User: A binder has to pay for stripping water from a site that mixes greasy side chains with charged and polar groups. How can a 63-residue minibinder manage that on a DUF2459 domain-containing protein from Bacillota?

Target: MKKHRIYILLTHSGSLLAKCINFYTKEPYTHVSIAFDEELKELYSFGRLRPNNPIIGGFVKEDIKNGTYARFPETRCALYSLDISERQYKRLLRELEKFKRNQQKYRYNLLGLLGVAINYPIERKYNYFCSQFVSSLLKNSGIKLIDKPTALTAPKDFRECRQLNLIYEGKLRNYYLSNHTFNHTLVENN

Starting binder: DDDDFDDLDEEERLFLAIMMRLARMLIALDRSDDDDDDDDRKKLRRFLMSIFLKVLALMFNVN

Here is the predicted structure of the unmutated complex.
Amino acid sequence: MKKHRIYILLTHSGSLLAKCINFYTKEPYTHVSIAFDEELKELYSFGRLRPNNPIIGGFVKEDIKNGTYARFPETRCALYSLDISERQYKRLLRELEKFKRNQQKYRYNLLGLLGVAINYPIERKYNYFCSQFVSSLLKNSGIKLIDKPTALTAPKDFRECRQLNLIYEGKLRNYYLSNHTFNHTLVENN
Amino acid sequence: DDDDFDDLDEEERLFLAIMMRLARMLIALDRSDDDDDDDDRKKLRRFLMSIFLKVLALMFNVN
Repeated sequence: MKKHRIYILLTHSGSLLAKCINFYTKEPYTHVSIAFDEELKELYSFGRLRPNNPIIGGFVKEDIKNGTYARFPETRCALYSLDISERQYKRLLRELEKFKRNQQKYRYNLLGLLGVAINYPIERKYNYFCSQFVSSLLKNSGIKLIDKPTALTAPKDFRECRQLNLIYEGKLRNYYLSNHTFNHTLVENN
Repeated sequence: DDDDFDDLDEEERLFLAIMMRLARMLIALDRSDDDDDDDDRKKLRRFLMSIFLKVLALMFNVN
């Protein structure tokens, strides 16, 4: 049976407001995405549907070269890898396809963020926040990493997960600029 | 954006209402010049502020 590698990306934009909040909360990362390639070309999460509106969000395919990341060159990240079975990988792709087919139905679970803050899980159909999405996708694929309700999962839970292998931490722009087509081996098995 | 508020769904509107009420409660807790401030009022203010800031931190993502 083949093994497949997937990636978990934690980010922090580095904006002044994000820095103030990071200082107050002591959390280094506020966003999490899942990727299916080491170049982060197949990178998915829940986030803003409109660049200047923090309220309207949904299921998105993220682009690290253009768009939001180009606007925030100071974005810091932690990139993790995980090796999974072929069965888990096929299930993971099948679960992801459900989000892709129904993209317009999905909205960001803003009430769920309040739920995390008060430790009360709030689940609404077609509503996810970023860490809830990634955790749900993994759990529904038989990948057990975080022993919490998905609606209570925060980016820090992935950072604290020992099953994930840290392969890069630093500025996201530097990760992208250092990659070569023939040199995709940034990660060895731990 | 000139009309983003009109595009909000019911849950997004509820979220904004809750956040606005939290903000008003925080302002009200700060505006008292009353010497009757006790530890419970200060604890409530810290608790509400931590919720408010934690939600803002989780909302800030890169896309």

Expert: Each step compares one replacement in the binder with the parent sequence, the best design so far. Nothing here is measured: structures and binding effects alike are a model's predictions.

User: Would V55D bind less well than the starting binder?

Expert: Yes, it is predicted to bind less well, so V55 stays in helix 3. Aspartate puts a charge where a nonpolar group was, but neither version is placed reliably enough for contacts to explain the loss.

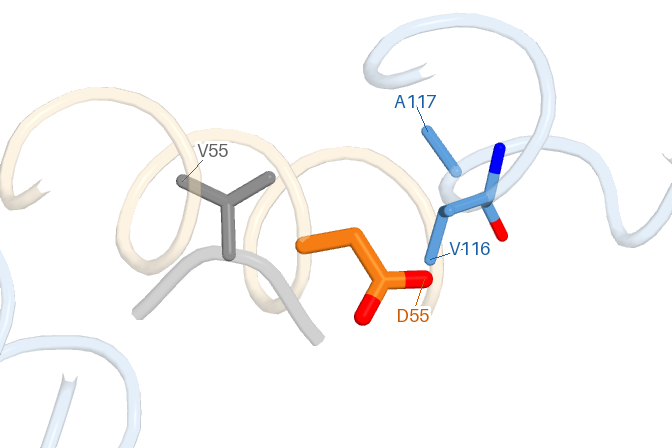
V55D near target V116 and A117, with the old binder laid onto the new pose, the old side chain gray, the new orange and target residues blue. Dashes in these pictures mark polar contacts in a single prediction; the discussion ignores those that don't recur across predictions.

User: Is L58M a favorable change?

Expert: Yes, it is predicted to be favorable, and it joins the parent sequence. The binder now has a credible pose, with M58 in helix 3 against target L113 and P155. Both side chains are hydrophobic, so methionine's flexible, unbranched shape may be what fits.

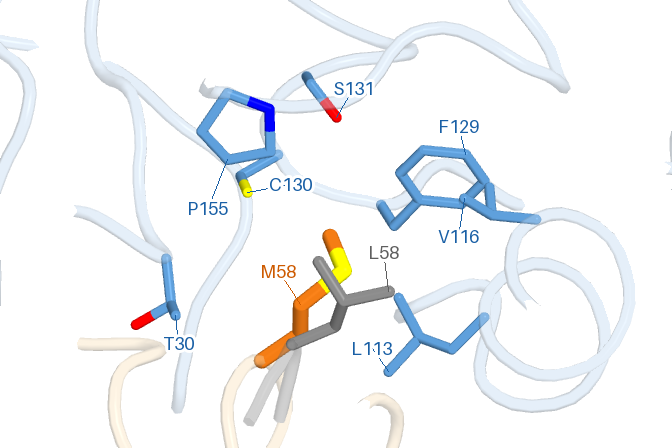
L58M among target L113, F129 and P155.

User: Is E11M likely to hurt the interaction?

Expert: Yes, the model expects harm. E11 in helix 2 touches target L111 and forms a salt bridge with target R124. Methionine cannot pair with that charge, which may be why the variant has no dependable pose.

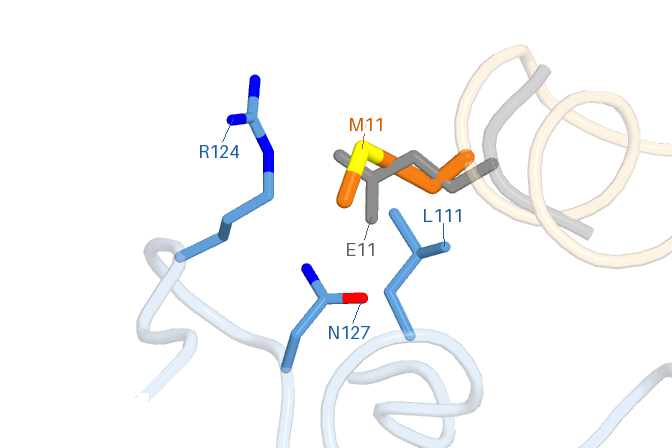
E11M beside target L111, R124 and N127.

User: Can A57L out-bind the parent sequence?

Expert: No, its predicted binding falls short. A57 in helix 3 meets target I21 and T30, with a backbone hydrogen bond to the latter. Leucine adds target A18 and T25 but loses that bond, perhaps because its bulk displaces the backbone.

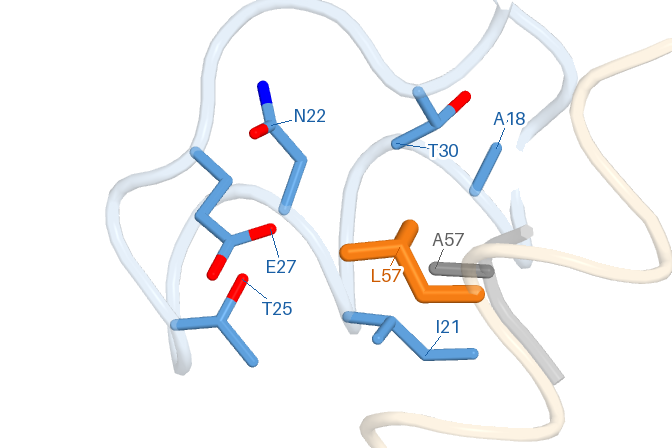
A57L with target A18, I21, T25 and T30.

User: How does L53V change affinity?

Expert: Predicted affinity stays about level, so L53 remains. This helix 3 leucine rests against target I21 and Y24. Valine keeps both and adds target T25, so a shorter hydrophobic group seems sufficient.

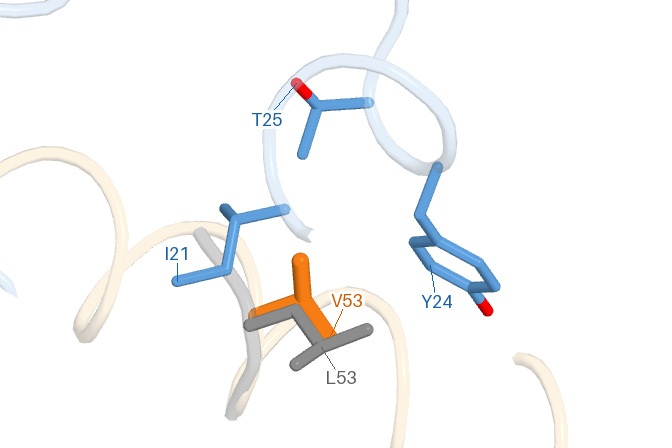
L53V beside target I21, Y24 and T25.

User: What's the binding verdict on M59Q?

Expert: Unfavorable: weaker predicted binding. M59, in the loop after helix 3, lies against target P54, I55 and L110. Glutamine leaves the pose uncertain, plausibly because its amide is costly to bury among those nonpolar groups.

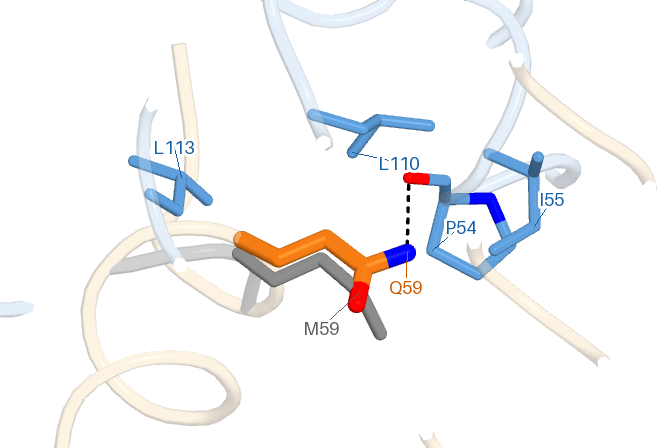
M59Q near target P54, I55 and L110.

User: Would V62P bind less well than the parent sequence?

Expert: No, it is expected to bind about as well, and V62 stays. This loop valine touches target G47 and has a backbone hydrogen bond to target R48. Proline meets target T68 and Y69 instead, apparently an even trade.

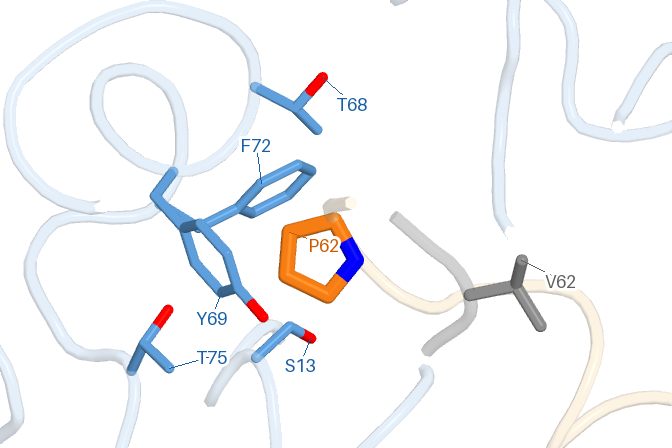
V62P near target T68, Y69 and F72, with the old binder laid onto the new pose.

User: Does M19K favor binding?

Expert: No, it is predicted to be strongly unfavorable. M19 in helix 2 only grazes target L114, yet with lysine no reliable pose emerges. A charge might disturb the binder's own packing, but so faint a contact doesn't explain so large a loss.

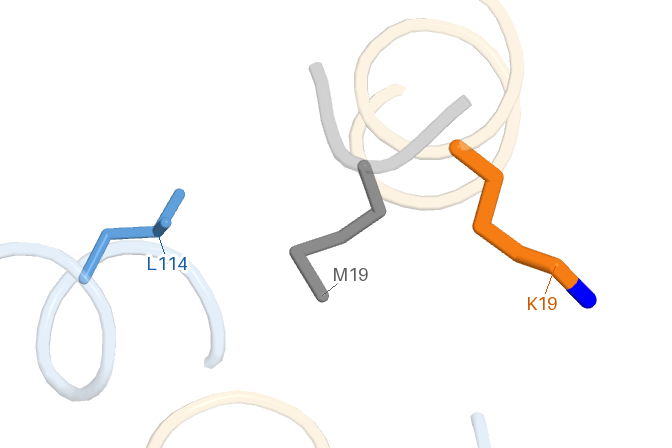
M19K near target L114, with the variant laid onto the earlier pose.

User: Is F5L likely to hurt?

Expert: No, the modelled interaction stays about the same, and F5 remains. In helix 1 it just brushes target N53, while leucine makes no lasting contact. There seems little to lose here.

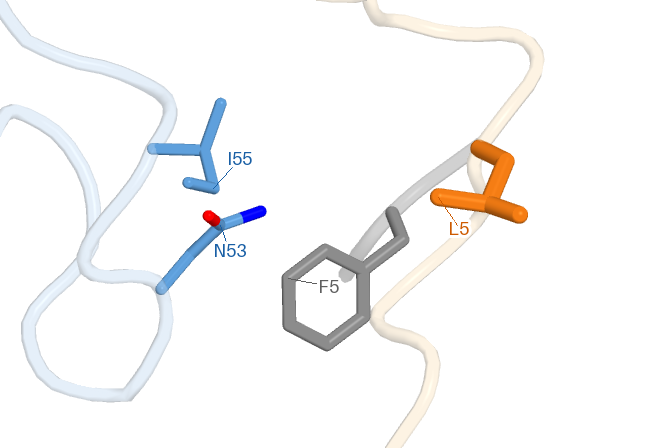
F5L near target N53 and I55.

User: Can K54N out-bind the parent sequence?

Expert: No, the prediction is roughly a tie, so K54 stays. This helix 3 lysine skims target T25, E27 and A117, whereas asparagine settles against target T25. The positive charge appears dispensable.

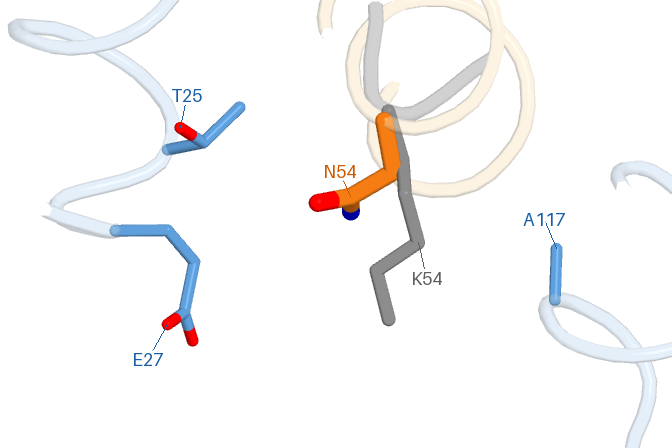
K54N with target T25, E27 and A117.

User: What does M58E do to affinity?

Expert: It lowers predicted affinity. Glutamate keeps methionine's contact with target L113 but loses target P155, and binder F60 parts from target P54. A carboxylate probably suits these nonpolar neighbors poorly.

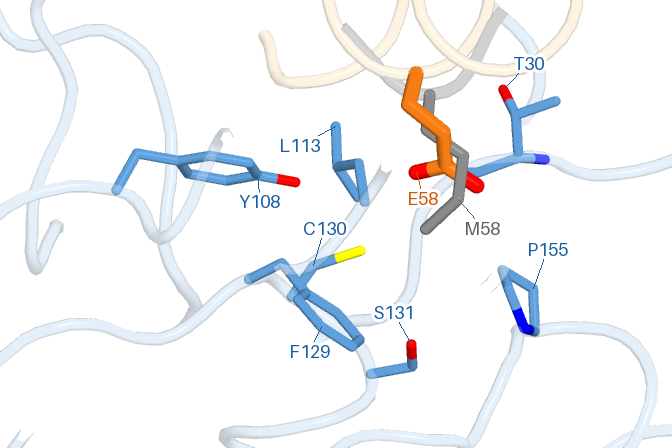
M58E among target Y108, L113, F129 and P155.

User: What's the verdict on V62L?

Expert: Indifferent: no real change in computed binding, so valine stays. Leucine exchanges valine's contacts with target G47 and R48 for glancing ones with target H31 and T68, and binder F60 loses target P54. Those contacts seem to count for little here.

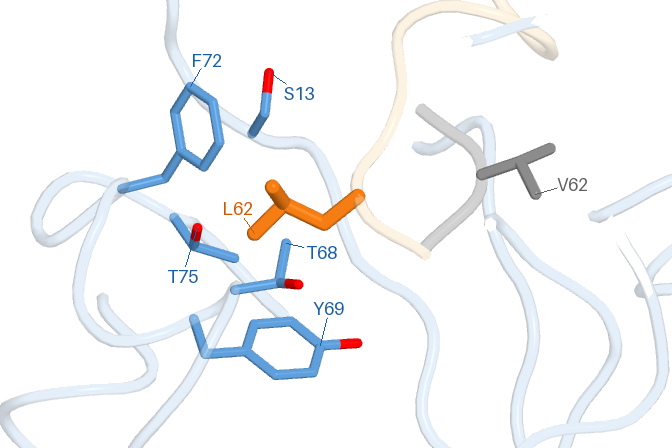
V62L near target T68, Y69 and F72, with the old binder laid onto the new pose.

User: Would F15L bind less well than the parent sequence?

Expert: Yes, far less well, by prediction. F15 in helix 2 covers target L110 and L114, while the leucine variant cannot be placed with confidence. Leucine is greasy too, so the ring's size and flat face probably matter.

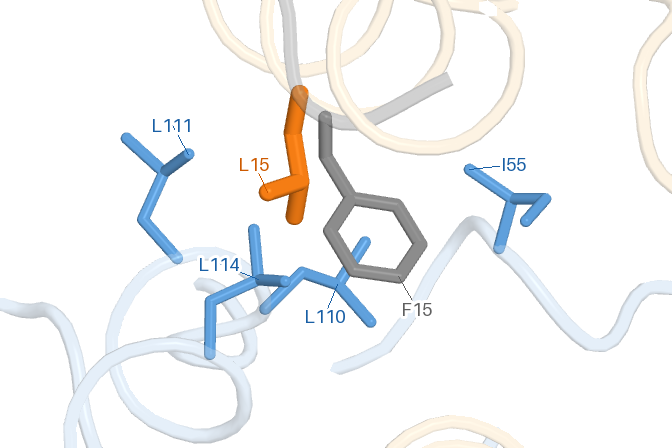
F15L near target I55, L110 and L114, with the variant laid onto the earlier pose.

User: Is F60P a favorable change?

Expert: Yes, the predicted gain is large, and it joins L58M in the parent sequence. In the binder's loop, F60 touches target L17 and P54. Proline nestles against target G47, R48, P54, Y108 and L110, with a backbone hydrogen bond to R48, although binder L16 loses target I55. Its compact, rigid ring may hold the loop in a shape that fits closely.

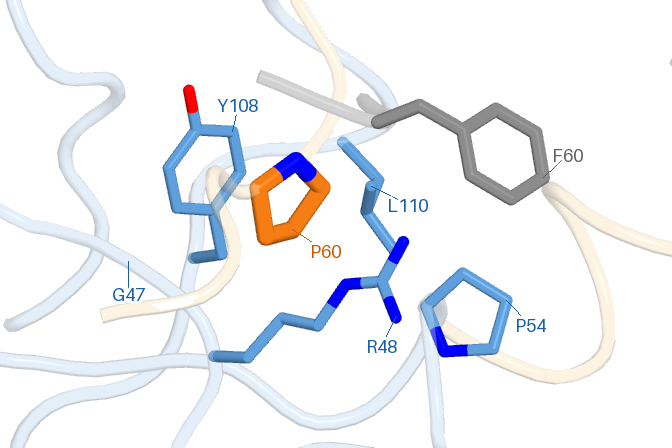
F60P among target G47, R48, P54, Y108 and L110, with the old binder laid onto the new pose.

User: Is N63S likely to harm the interaction?

Expert: No, it is expected to stay much the same, so N63 remains. This terminal residue touches target E62 and has a backbone hydrogen bond to target T68. Serine meets target V60 and E62 and bonds backbone to backbone with target D63, while binder D9 loses its salt bridge to target R107. The changes may cancel.

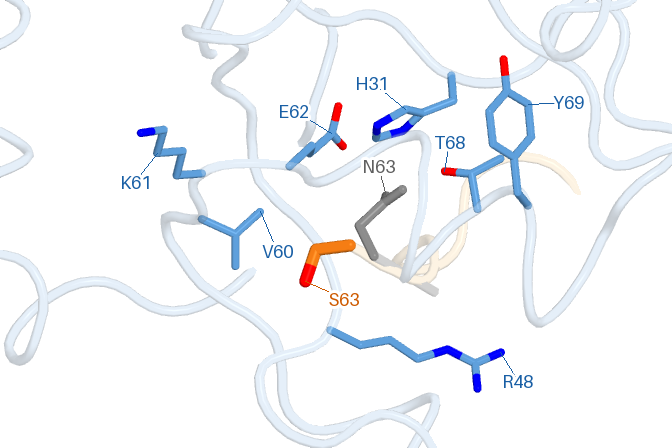
N63S near target V60, E62 and T68.

User: Can L53F out-bind the parent sequence?

Expert: No, they are about even in the model, and leucine stays. L53 now touches only target Y24, and phenylalanine adds target I21. Binder L16 regains target I55 as binder F15 loses it. Taken with valine, this suggests a position tolerant of different hydrophobic sizes.

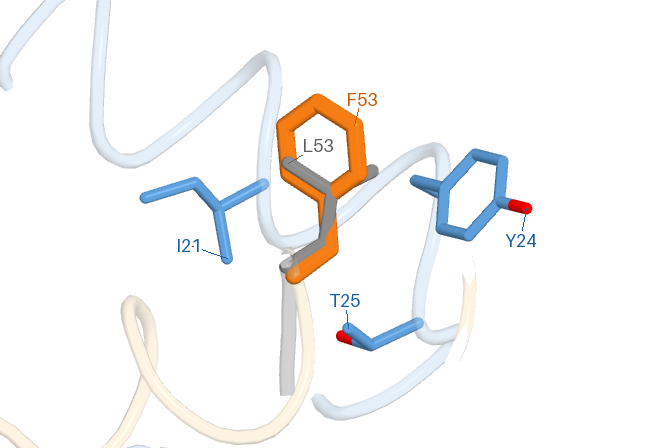
L53F beside target I21, Y24 and T25.

User: How does M58T change affinity?

Expert: Computed affinity drops, so methionine stays. M58 now reaches target L113, F129, A154 and P155, with a backbone hydrogen bond to target Y108. Threonine keeps the bond but lies against only target T30 and L113, and binder I51 loses target I118. It is probably too short and polar to fill the space.

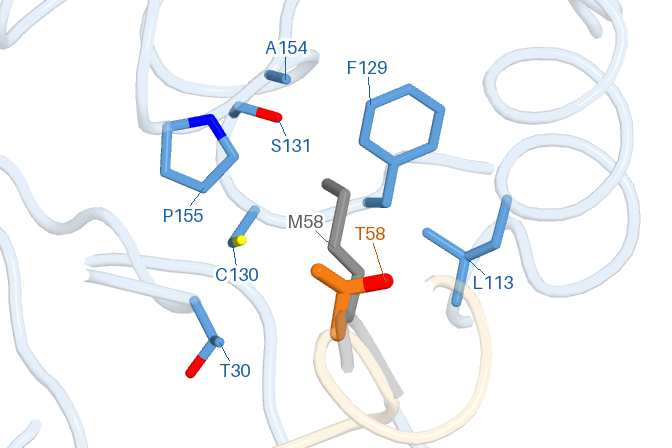
M58T among target T30, L113, F129, A154 and P155.

User: Which design is best overall?

Expert: L58M+F60P, with far better predicted binding than the start and a confidently modelled interface.

Final binder: DDDDFDDLDEEERLFLAIMMRLARMLIALDRSDDDDDDDDRKKLRRFLMSIFLKVLAMMPNVN

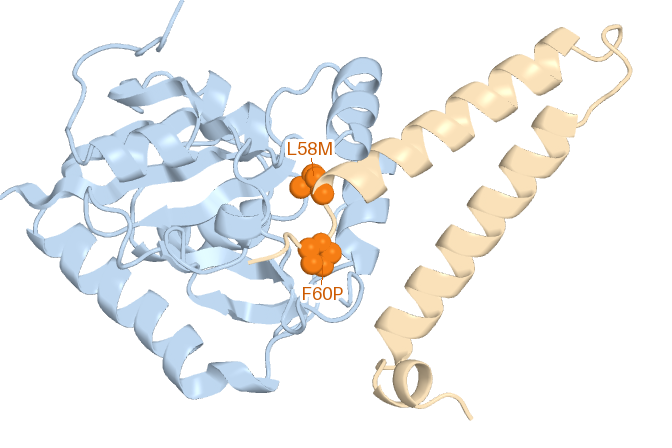
The final complex, with the target pale blue, the binder pale orange and the side chains of L58M+F60P as orange spheres.

User: What does this target want from a binder?

Expert: The predictions favor a long, unbranched, nonpolar side chain at binder position 58, reaching target L113, F129 and P155, and proline at 60, beside target R48 and P54. They also favor keeping the binder's aromatic F15 over target L110 and L114, its acidic E11 opposite target R124, and its small A57 and nonpolar M59. Binder M19 and V55 are worth keeping too, though the reasons are less clear.

They disfavor lysine at binder position 19 and leucine at 15 most strongly, followed by acids at 55 or 58, leucine or threonine at 58, glutamine at 59, extra bulk at 57 and loss of the charge at 11. Positions 5, 53, 54, 62 and 63 accept the replacements tried with little predicted effect.